# Antibody Fv mutations against an Npun_F0494 family protein

The target is an Npun_F0494 family protein from Anthocerotibacteraceae.

Target sequence: MTSLESAIQVRALRALRCVTVTDQALACMVKASIPLADFVGERGQGLGYSRRPVSQLSAEDDLMWLIRVGVLRREVDGQGITDRFRLTPLGLKIYNGLDRTPAHPLEQGYDWLLRRLPY

Starting Fv, with VH and VL each numbered sequentially: VH: EVHLVESGGGLVQPGRSLRLSCAASGFTFSDYLMHWVRQAPGKGLEWVSDITGSSKFTGYADSVKGRFTVSRDNAKNSLYLQMNSLRGEDTAIYYCAKEEYEDDDYFHLYLDVWGQGTTVTVSS VL: DIQMTQSPILLSASVGDRVTITCRASQSIKKDLNWYQQRTNGSPRLLIYAANKLESGVPSRFSGSGSGTDFTLTINSLQPDDEADYYCQQSDTFKRWTFGAGTRLEIK

The two are predicted to dock like this:
Amino acid sequence: MTSLESAIQVRALRALRCVTVTDQALACMVKASIPLADFVGERGQGLGYSRRPVSQLSAEDDLMWLIRVGVLRREVDGQGITDRFRLTPLGLKIYNGLDRTPAHPLEQGYDWLLRRLPY
Amino acid sequence: EVHLVESGGGLVQPGRSLRLSCAASGFTFSDYLMHWVRQAPGKGLEWVSDITGSSKFTGYADSVKGRFTVSRDNAKNSLYLQMNSLRGEDTAIYYCAKEEYEDDDYFHLYLDVWGQGTTVTVSS
Amino acid sequence: DIQMTQSPILLSASVGDRVTITCRASQSIKKDLNWYQQRTNGSPRLLIYAANKLESGVPSRFSGSGSGTDFTLTINSLQPDDEADYYCQQSDTFKRWTFGAGTRLEIK
């Protein structure tokens, strides 16, 4: 049995191959959190956290999807939930084993549909 | 039950190459970052290199960058260190080590299991 | 790179003593400080991770404390088997981990 056999792990890996969030952003999130603003627009691409410039809405959609599939979580500090994102233990495991070849267009379409459905 | 065994050390002349191996057992090898750490005779520990489970990310100490290459074969549960252009200062015991984490306010990383080491001597 | 300064370099003590080894980082590493023991002719062994957490199977006479730049390993009631070299190590940076130069603990 591999550590990625569960349906949750398969879905999380597929989501990671389909979002604009980069491997550099995942590596950073091993030791730090990244604020939403650092994923957005030219800033996000320039920092290397987003593969292309995206709107705040698109960045939020990707990040919330990664939360729903169990890869990310919001950082919590002494004042509550922040606008910063961190890896979960599942996210760290998948990141360590991740092959991020670009998703096939059909896989991207499937993942896009899954985001719109309850799971 | 987690077990790491290094091999491939030996006596070599400066400028030559060696390839070290580390055989892993007792855990899902592909899930974990692996490290090489060395110890020169009578000296302390020096971090050398690391590699992620997928080999997507590697890291090297400045003293070995460009000369050493870390790799792994997850089908064989094996970690490797290709050491080229060896120098006298590379003489050391080489350990492989498994990374582990503690999830707290962020991930705290540490080396929870070490092999017995393999000795590399670089001498004329 | 983050420099890790250990002191003392050499420590001599008797069975039953309480000994303290210190480690200072050149910049804040929060709690990302680990301690390893290496007996003569042995491999390193993890004792303490995340500054103050005891690894499974390590005797409770070992403890760690500190955060930021200053860290301490304490051995209460020193035993003969504690004769070893001790290393601190920072894991704050994703790569380029660094060790202290080590402290040799000798039992009188």

All structures and effects on binding described here are predicted by computation and have not been measured at the bench.

## Design 1: VH D105W

VH D105W is predicted to weaken binding greatly relative to the starting Fv, which remains the template. Asp105, in CDR-H3, hydrogen bonds to target Arg86 through its backbone, and the mutant yields no reliable complex. Tryptophan could make the same backbone bond, so the likelier problem is its bulk or the loss of negative charge near the arginine.

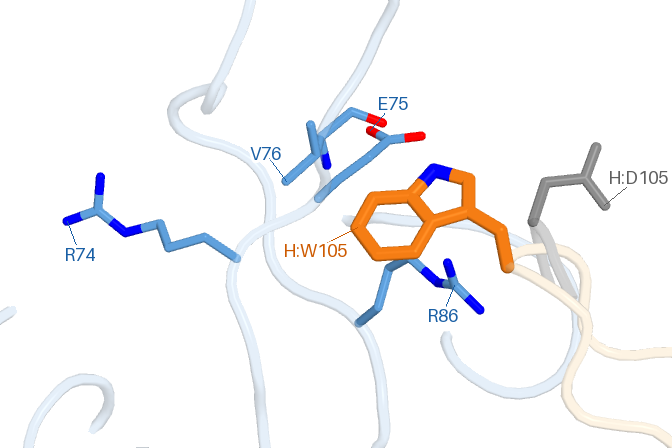
VH D105W near target Arg74, Glu75, Val76 and Arg86, with the old side chain gray, the new one orange and target residues blue. These views use one predicted model apiece and draw its polar contacts as dashes; the text counts only contacts that most of the models share.

## Design 2: VH F57H

VH F57H is predicted to strengthen binding, and this design becomes the template. Phe57 in CDR-H2 rests against target Asp23, Ala27 and Tyr95, whereas the smaller, more polar histidine makes no consistent contact, so the local picture does not explain the gain.

Elsewhere, VH Phe107 gains a backbone-to-backbone hydrogen bond with target Val30, and VL Lys30 bonds to the backbone of target Lys31. VH Asp31 loses its backbone bond to target Asn96. The benefit may come from a small shift in how the Fv sits.

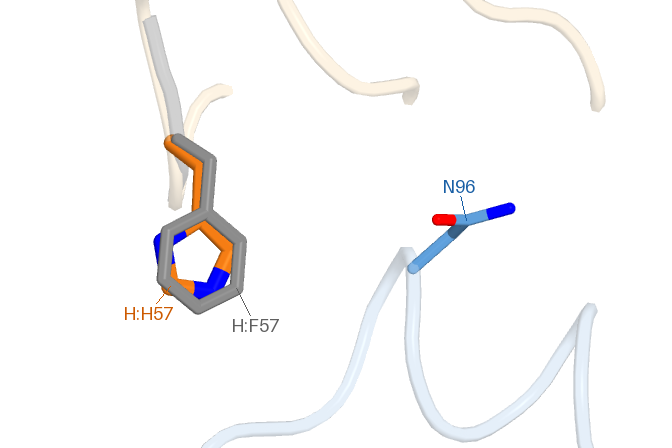
VH F57H, shown with target Asn96.

## Design 3: VH D103Q + VL F94M

Together, VH D103Q + VL F94M are predicted to weaken binding sharply, and neither is kept. In the template, VH Asp103 forms salt bridges with target Arg73 and Arg86 and lies against target Pro89. VL Phe94, in CDR-L3, covers target Ala27, Cys28 and Lys31.

The mutant cannot be placed on the target with confidence. Glutamine removes the charge that suits the arginines, and methionine replaces a flat ring with a flexible chain. Either could be responsible.

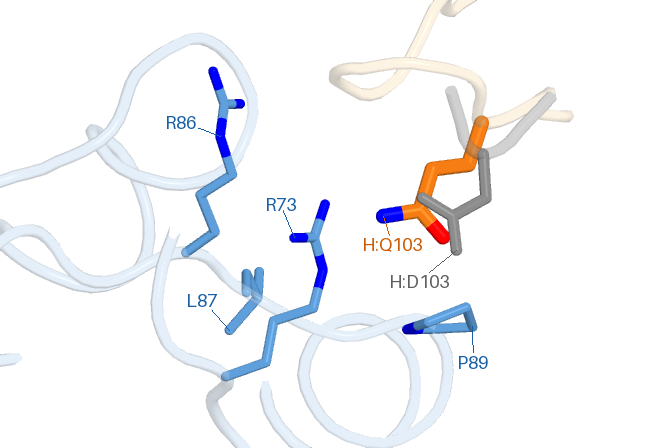
VH D103Q beside target Arg73, Arg86, Leu87 and Pro89.

## Design 4: VH Y106R + VH F107Y

The template stays after VH Y106R + VH F107Y, a CDR-H3 pair predicted to weaken binding severely. Tyr106 leans on target Lys31, while Phe107 fills a mostly nonpolar patch made of target Val30, Leu87, Thr88, Pro89 and Leu92.

No dependable bound structure emerges. Arginine may be repelled by the target lysine, and the added hydroxyl at position 107 may be costly to bury, but this design cannot separate the effects.

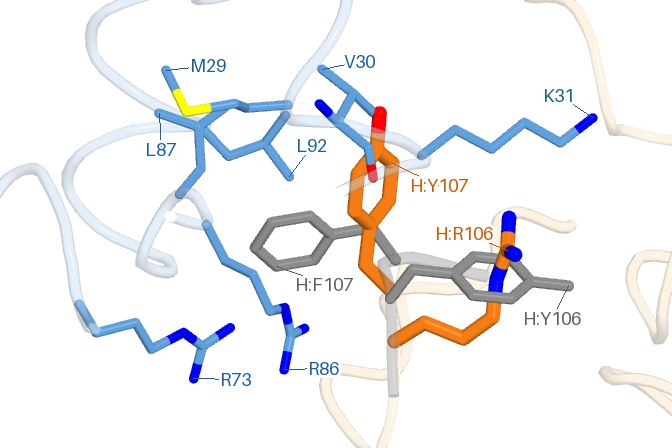
VH Y106R + VH F107Y among target residues including Val30, Lys31, Arg86, Leu87 and Leu92.

## Design 5: VH F107N + VL K30W

With VH F107N + VL K30W, binding is predicted to weaken greatly, so both mutations are dropped. The mutant's placement is too uncertain to show new contacts. Small, polar asparagine is probably a poor substitute for the ring against target Val30, Pro89 and Leu92. In CDR-L1, tryptophan also replaces the lysine that bonds to the backbone of target Lys31, which may add to the loss.

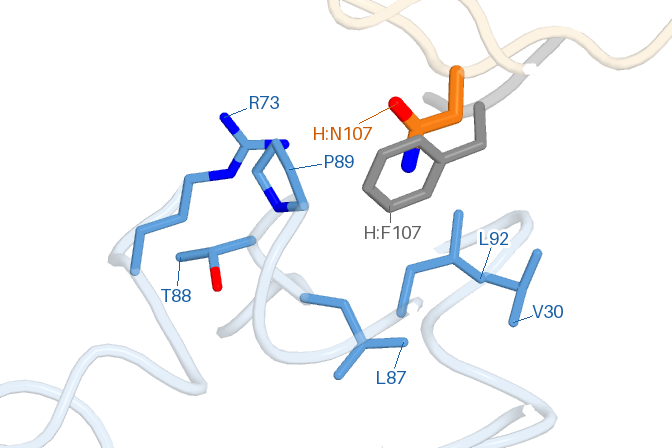
VH F107N with target Val30, Arg73, Leu87, Thr88, Pro89 and Leu92.

## Design 6: VH K56S + VL D92F

VH K56S + VL D92F is predicted to leave binding essentially unchanged, and the template is retained. VH Lys56 in CDR-H2 only grazes target Leu98 and Asp99, and serine still brushes Leu98. At VL position 92 in CDR-L3, both aspartate and phenylalanine make only glancing contact with target Lys31.

VL Lys30 and VL Phe94 lose their contacts with that lysine at no evident net cost. The mutated positions seem peripheral enough to accept quite different chemistry.

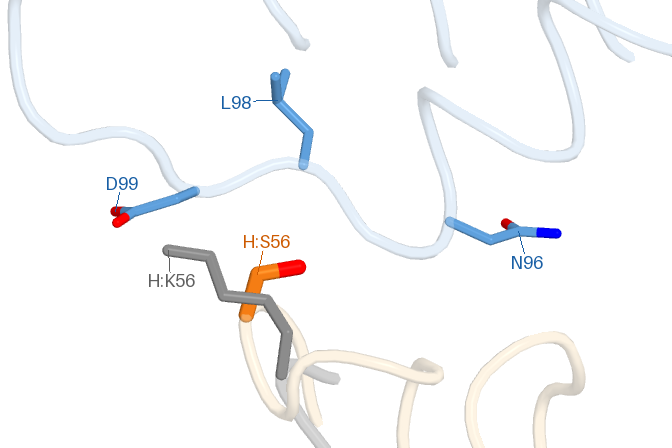
VH K56S near target Asn96, Leu98 and Asp99.

## Design 7: VH Y106Q

On its own, VH Y106Q is predicted to weaken binding drastically, and it is not adopted. Tyr106 lies against target Lys31 in the template, but the glutamine variant finds no convincing bound position. An aromatic ring offers a broad face to a lysine side chain and may also brace CDR-H3. Glutamine probably does neither as well.

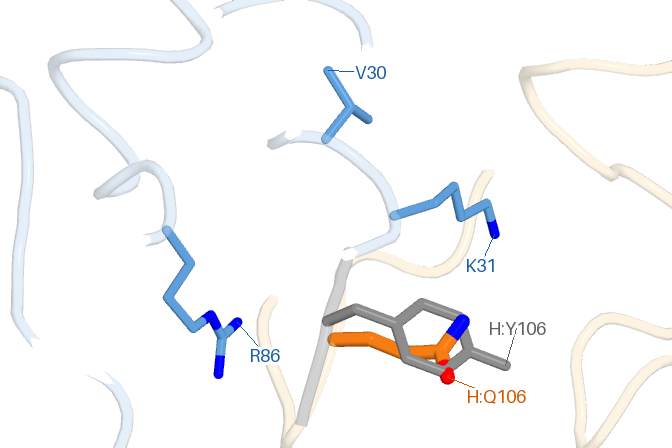
VH Y106Q beside target Val30, Lys31 and Arg86.

## Design 8: VH F107D + VL T93F

VH F107D + VL T93F is predicted to weaken binding by a wide margin and is discarded. Both original residues touch target Val30, VH Phe107 from CDR-H3 and VL Thr93 from CDR-L3, and the mutant's contacts cannot be assigned. Aspartate would bring a charge into the nonpolar patch, while phenylalanine may crowd the space that threonine occupies. Their separate shares are unknown.

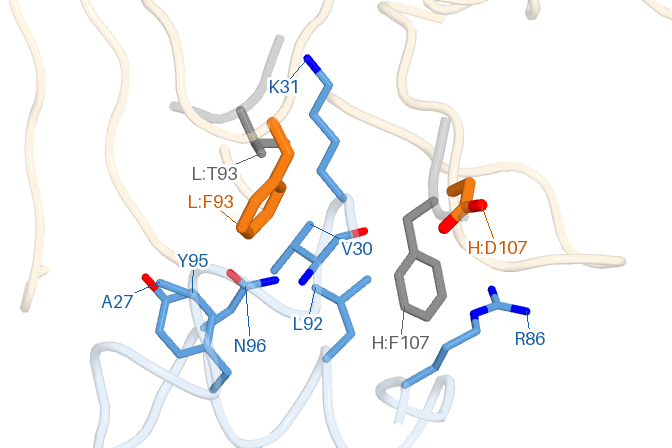
VH F107D + VL T93F with target residues including Ala27, Val30, Lys31 and Leu92.

## Design 9: VH D31S + VH D103N

Binding is predicted to weaken steeply with VH D31S + VH D103N, so the template stands. Asp31 in CDR-H1 forms a salt bridge with target Lys93, and Asp103 pairs with target Arg73 and Arg86. Neutralizing both leaves no trustworthy complex.

Asparagine nearly preserves the shape of aspartate. Together with design 3, this suggests that charge matters at VH position 103, although neither design changes it alone.

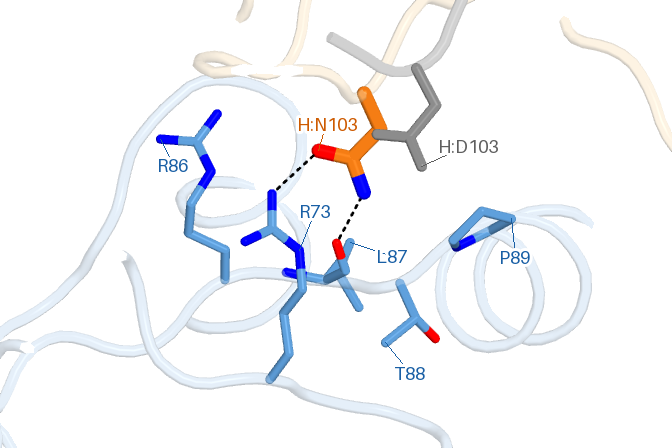
VH D103N near target Arg73, Arg86, Leu87, Thr88 and Pro89.

## Design 10: VL D32W

VL D32W is predicted to weaken binding greatly and is not carried forward. Asp32 in CDR-L1 only skims target Lys31 in this template, yet the mutant has no well-defined binding position. So light a contact does not explain the size of the effect. Tryptophan may be too large here, or a negative charge near the lysine may help even without close pairing.

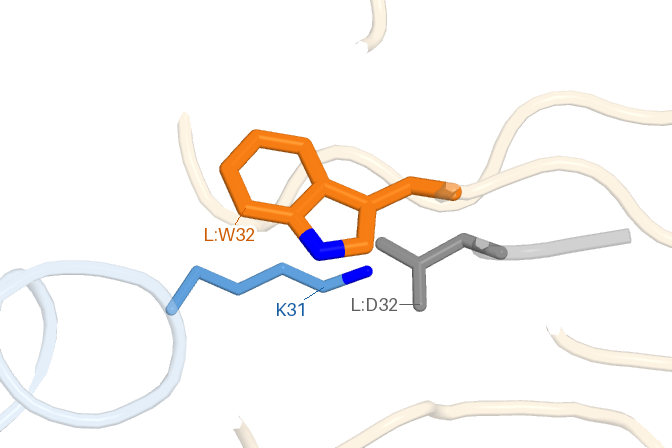
VL D32W next to target Lys31.

## Design 11: VH D105Y + VH F107W

The pair VH D105Y + VH F107W is predicted to weaken binding severely, leaving the template in place. Asp105 makes its backbone bond to target Arg86, and Phe107 sits among target Val30, Pro89 and Leu92. Where the new rings would lie is unresolved.

Tryptophan may be too big for the patch. However, design 1 shows that an aromatic residue at VH position 105 can be damaging alone, so the loss cannot be assigned to F107W.

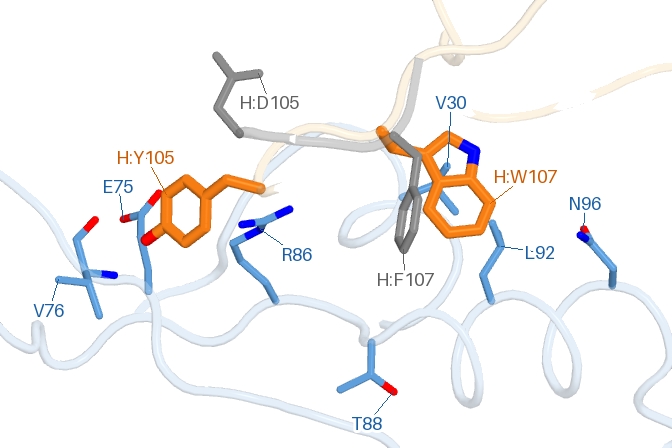
VH D105Y + VH F107W with target residues including Val30, Glu75, Arg86 and Leu92.

## Design 12: VL D32G

VL D32G is predicted to weaken binding, and the template keeps its aspartate. Glycine gives up the light touch on target Lys31, and VH Tyr106 also loses contact with that lysine. Target Arg86 loses its salt bridge with VH Asp103 and its bond to the backbone of VH Asp104.

New contacts from VH Asp31, Thr52 and Gly53 to target Asn96 evidently do not compensate. Since both glycine and tryptophan fare worse, bulk cannot be the whole explanation, and the aspartate itself probably helps position the loops around target Lys31.

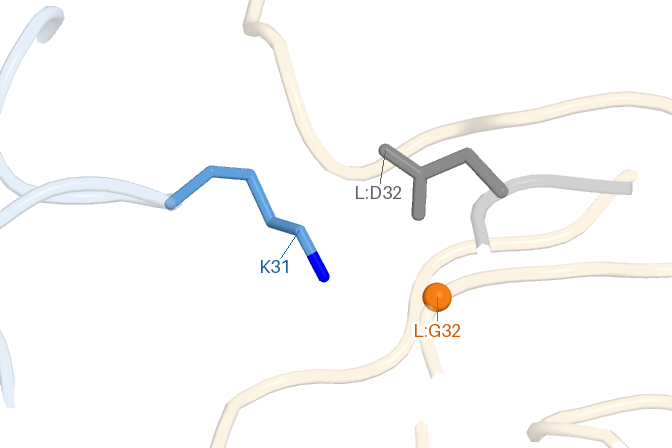
VL D32G next to target Lys31.

## Design 13: VH Y106D

Under VH Y106D, binding is predicted to weaken sharply, and the mutation is set aside. Aspartate might in principle pair with target Lys31, which Tyr106 contacts, but no credible complex results. As with glutamine, the likely cause is loss of the large ring, for which a complementary charge seems no substitute.

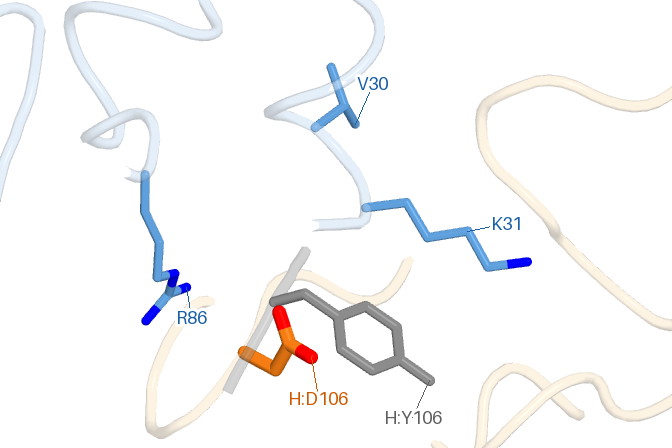
VH Y106D beside target Val30, Lys31 and Arg86.

## Design 14: VH E99L + VL F94Y

VH E99L + VL F94Y is predicted to strengthen binding greatly, and both mutations enter the template. Neither glutamate nor leucine at VH position 99 in CDR-H3 makes lasting contact with the target. At VL position 94, the ring's contacts shift from target Ala27, Cys28 and Lys31 to Val30 and Lys31.

The backbones of VH Ser30 and Asp31 gain hydrogen bonds to target Asn96, and VH Thr52 meets target Tyr95. The salt bridges from VH Asp31 to target Lys93 and from VH Asp103 to target Arg86 disappear, as does the VH Asp104 backbone bond to that arginine. Leucine may stabilize CDR-H3 from within, and the more polar tyrosine may suit the lysine's surroundings, but neither mutation can be credited alone.

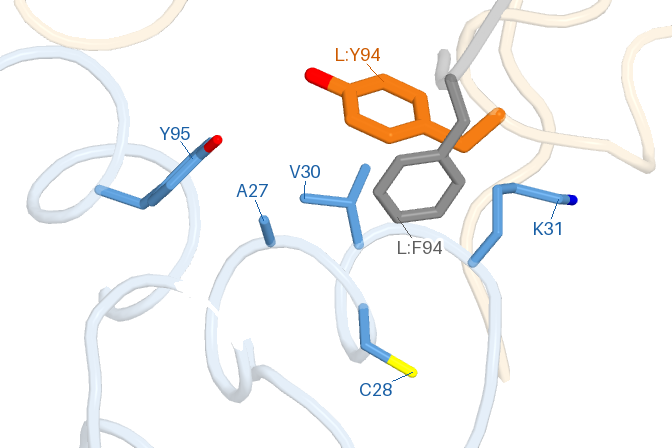
VL F94Y with target Ala27, Cys28, Val30, Lys31 and Tyr95.

## Design 15: VH T52I

VH T52I is predicted to weaken binding greatly, so threonine stays. Both residues at this CDR-H2 position lie against target Tyr95 and Asn96, and the differences appear farther away. Target Lys31 loses its salt bridge with VL Asp32 and its bond to the backbone of VH Phe107, which also leaves target Leu87.

In exchange, VH Tyr101 reaches target Pro89, VH Leu109 reaches target Val30, and VL Lys30 forms a salt bridge with target Glu75. Isoleucine, larger and lacking the hydroxyl, may tilt the Fv away from its better contacts.

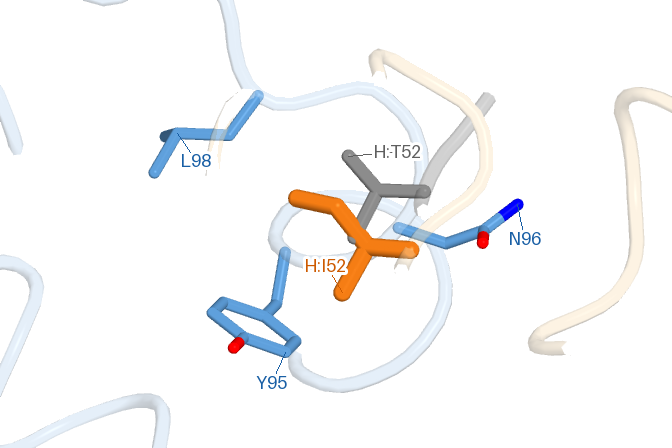
VH T52I near target Tyr95, Asn96 and Leu98.

## The final design

Design 14 is the best overall. It carries VH F57H + VH E99L + VL F94Y and is predicted to bind far more strongly than the starting Fv, with a confidently modelled interface.

Final sequence: VH: EVHLVESGGGLVQPGRSLRLSCAASGFTFSDYLMHWVRQAPGKGLEWVSDITGSSKHTGYADSVKGRFTVSRDNAKNSLYLQMNSLRGEDTAIYYCAKLEYEDDDYFHLYLDVWGQGTTVTVSS VL: DIQMTQSPILLSASVGDRVTITCRASQSIKKDLNWYQQRTNGSPRLLIYAANKLESGVPSRFSGSGSGTDFTLTINSLQPDDEADYYCQQSDTYKRWTFGAGTRLEIK

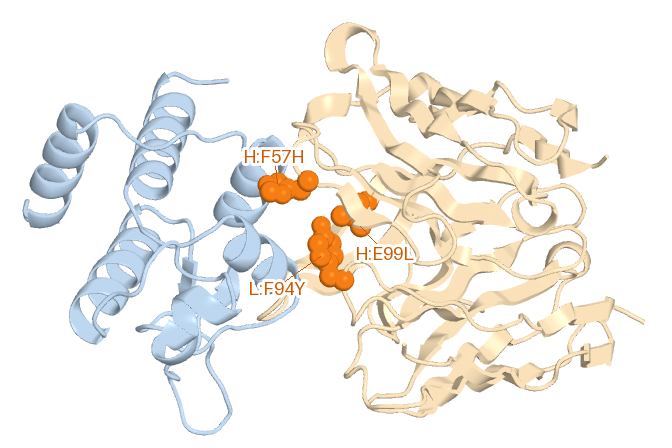
The whole final complex, with the target pale blue, the Fv pale orange and side chains that differ from the start as orange spheres.

## What this target wants from a binder

The predictions favor phenylalanine at VH position 107, set against target Leu87, Thr88, Pro89 and Leu92, with VH Tyr101 also on Leu92. They favor tyrosine at VH position 106, which finally rests on target Arg86, and aspartates at VH positions 103 and 105, the former paired with target Arg73. The evidence for positions 103 and 107 comes from contacts and paired mutations only.

Target Lys31 is best served in these models by a negative charge from VL Asp32, packing from VL Tyr94 and VH Leu109, and a backbone bond from VH Phe107. Target Asn96 is held largely by the backbones of VH Ser30, Asp31, Gly53 and Ser54, with the small, polar VH Thr52 alongside. Histidine is preferred at VH position 57, where it ultimately hydrogen bonds to target Asp23 and lies against target Tyr95. VH Leu99 and VL Tyr94 are favored as a pair.

VH position 56 and VL position 92 appear to have room for change. The predictions argue against removing the rings at VH positions 106 and 107, neutralizing VH Asp103, replacing VL Asp32, or adding bulk at VH positions 52 and 105.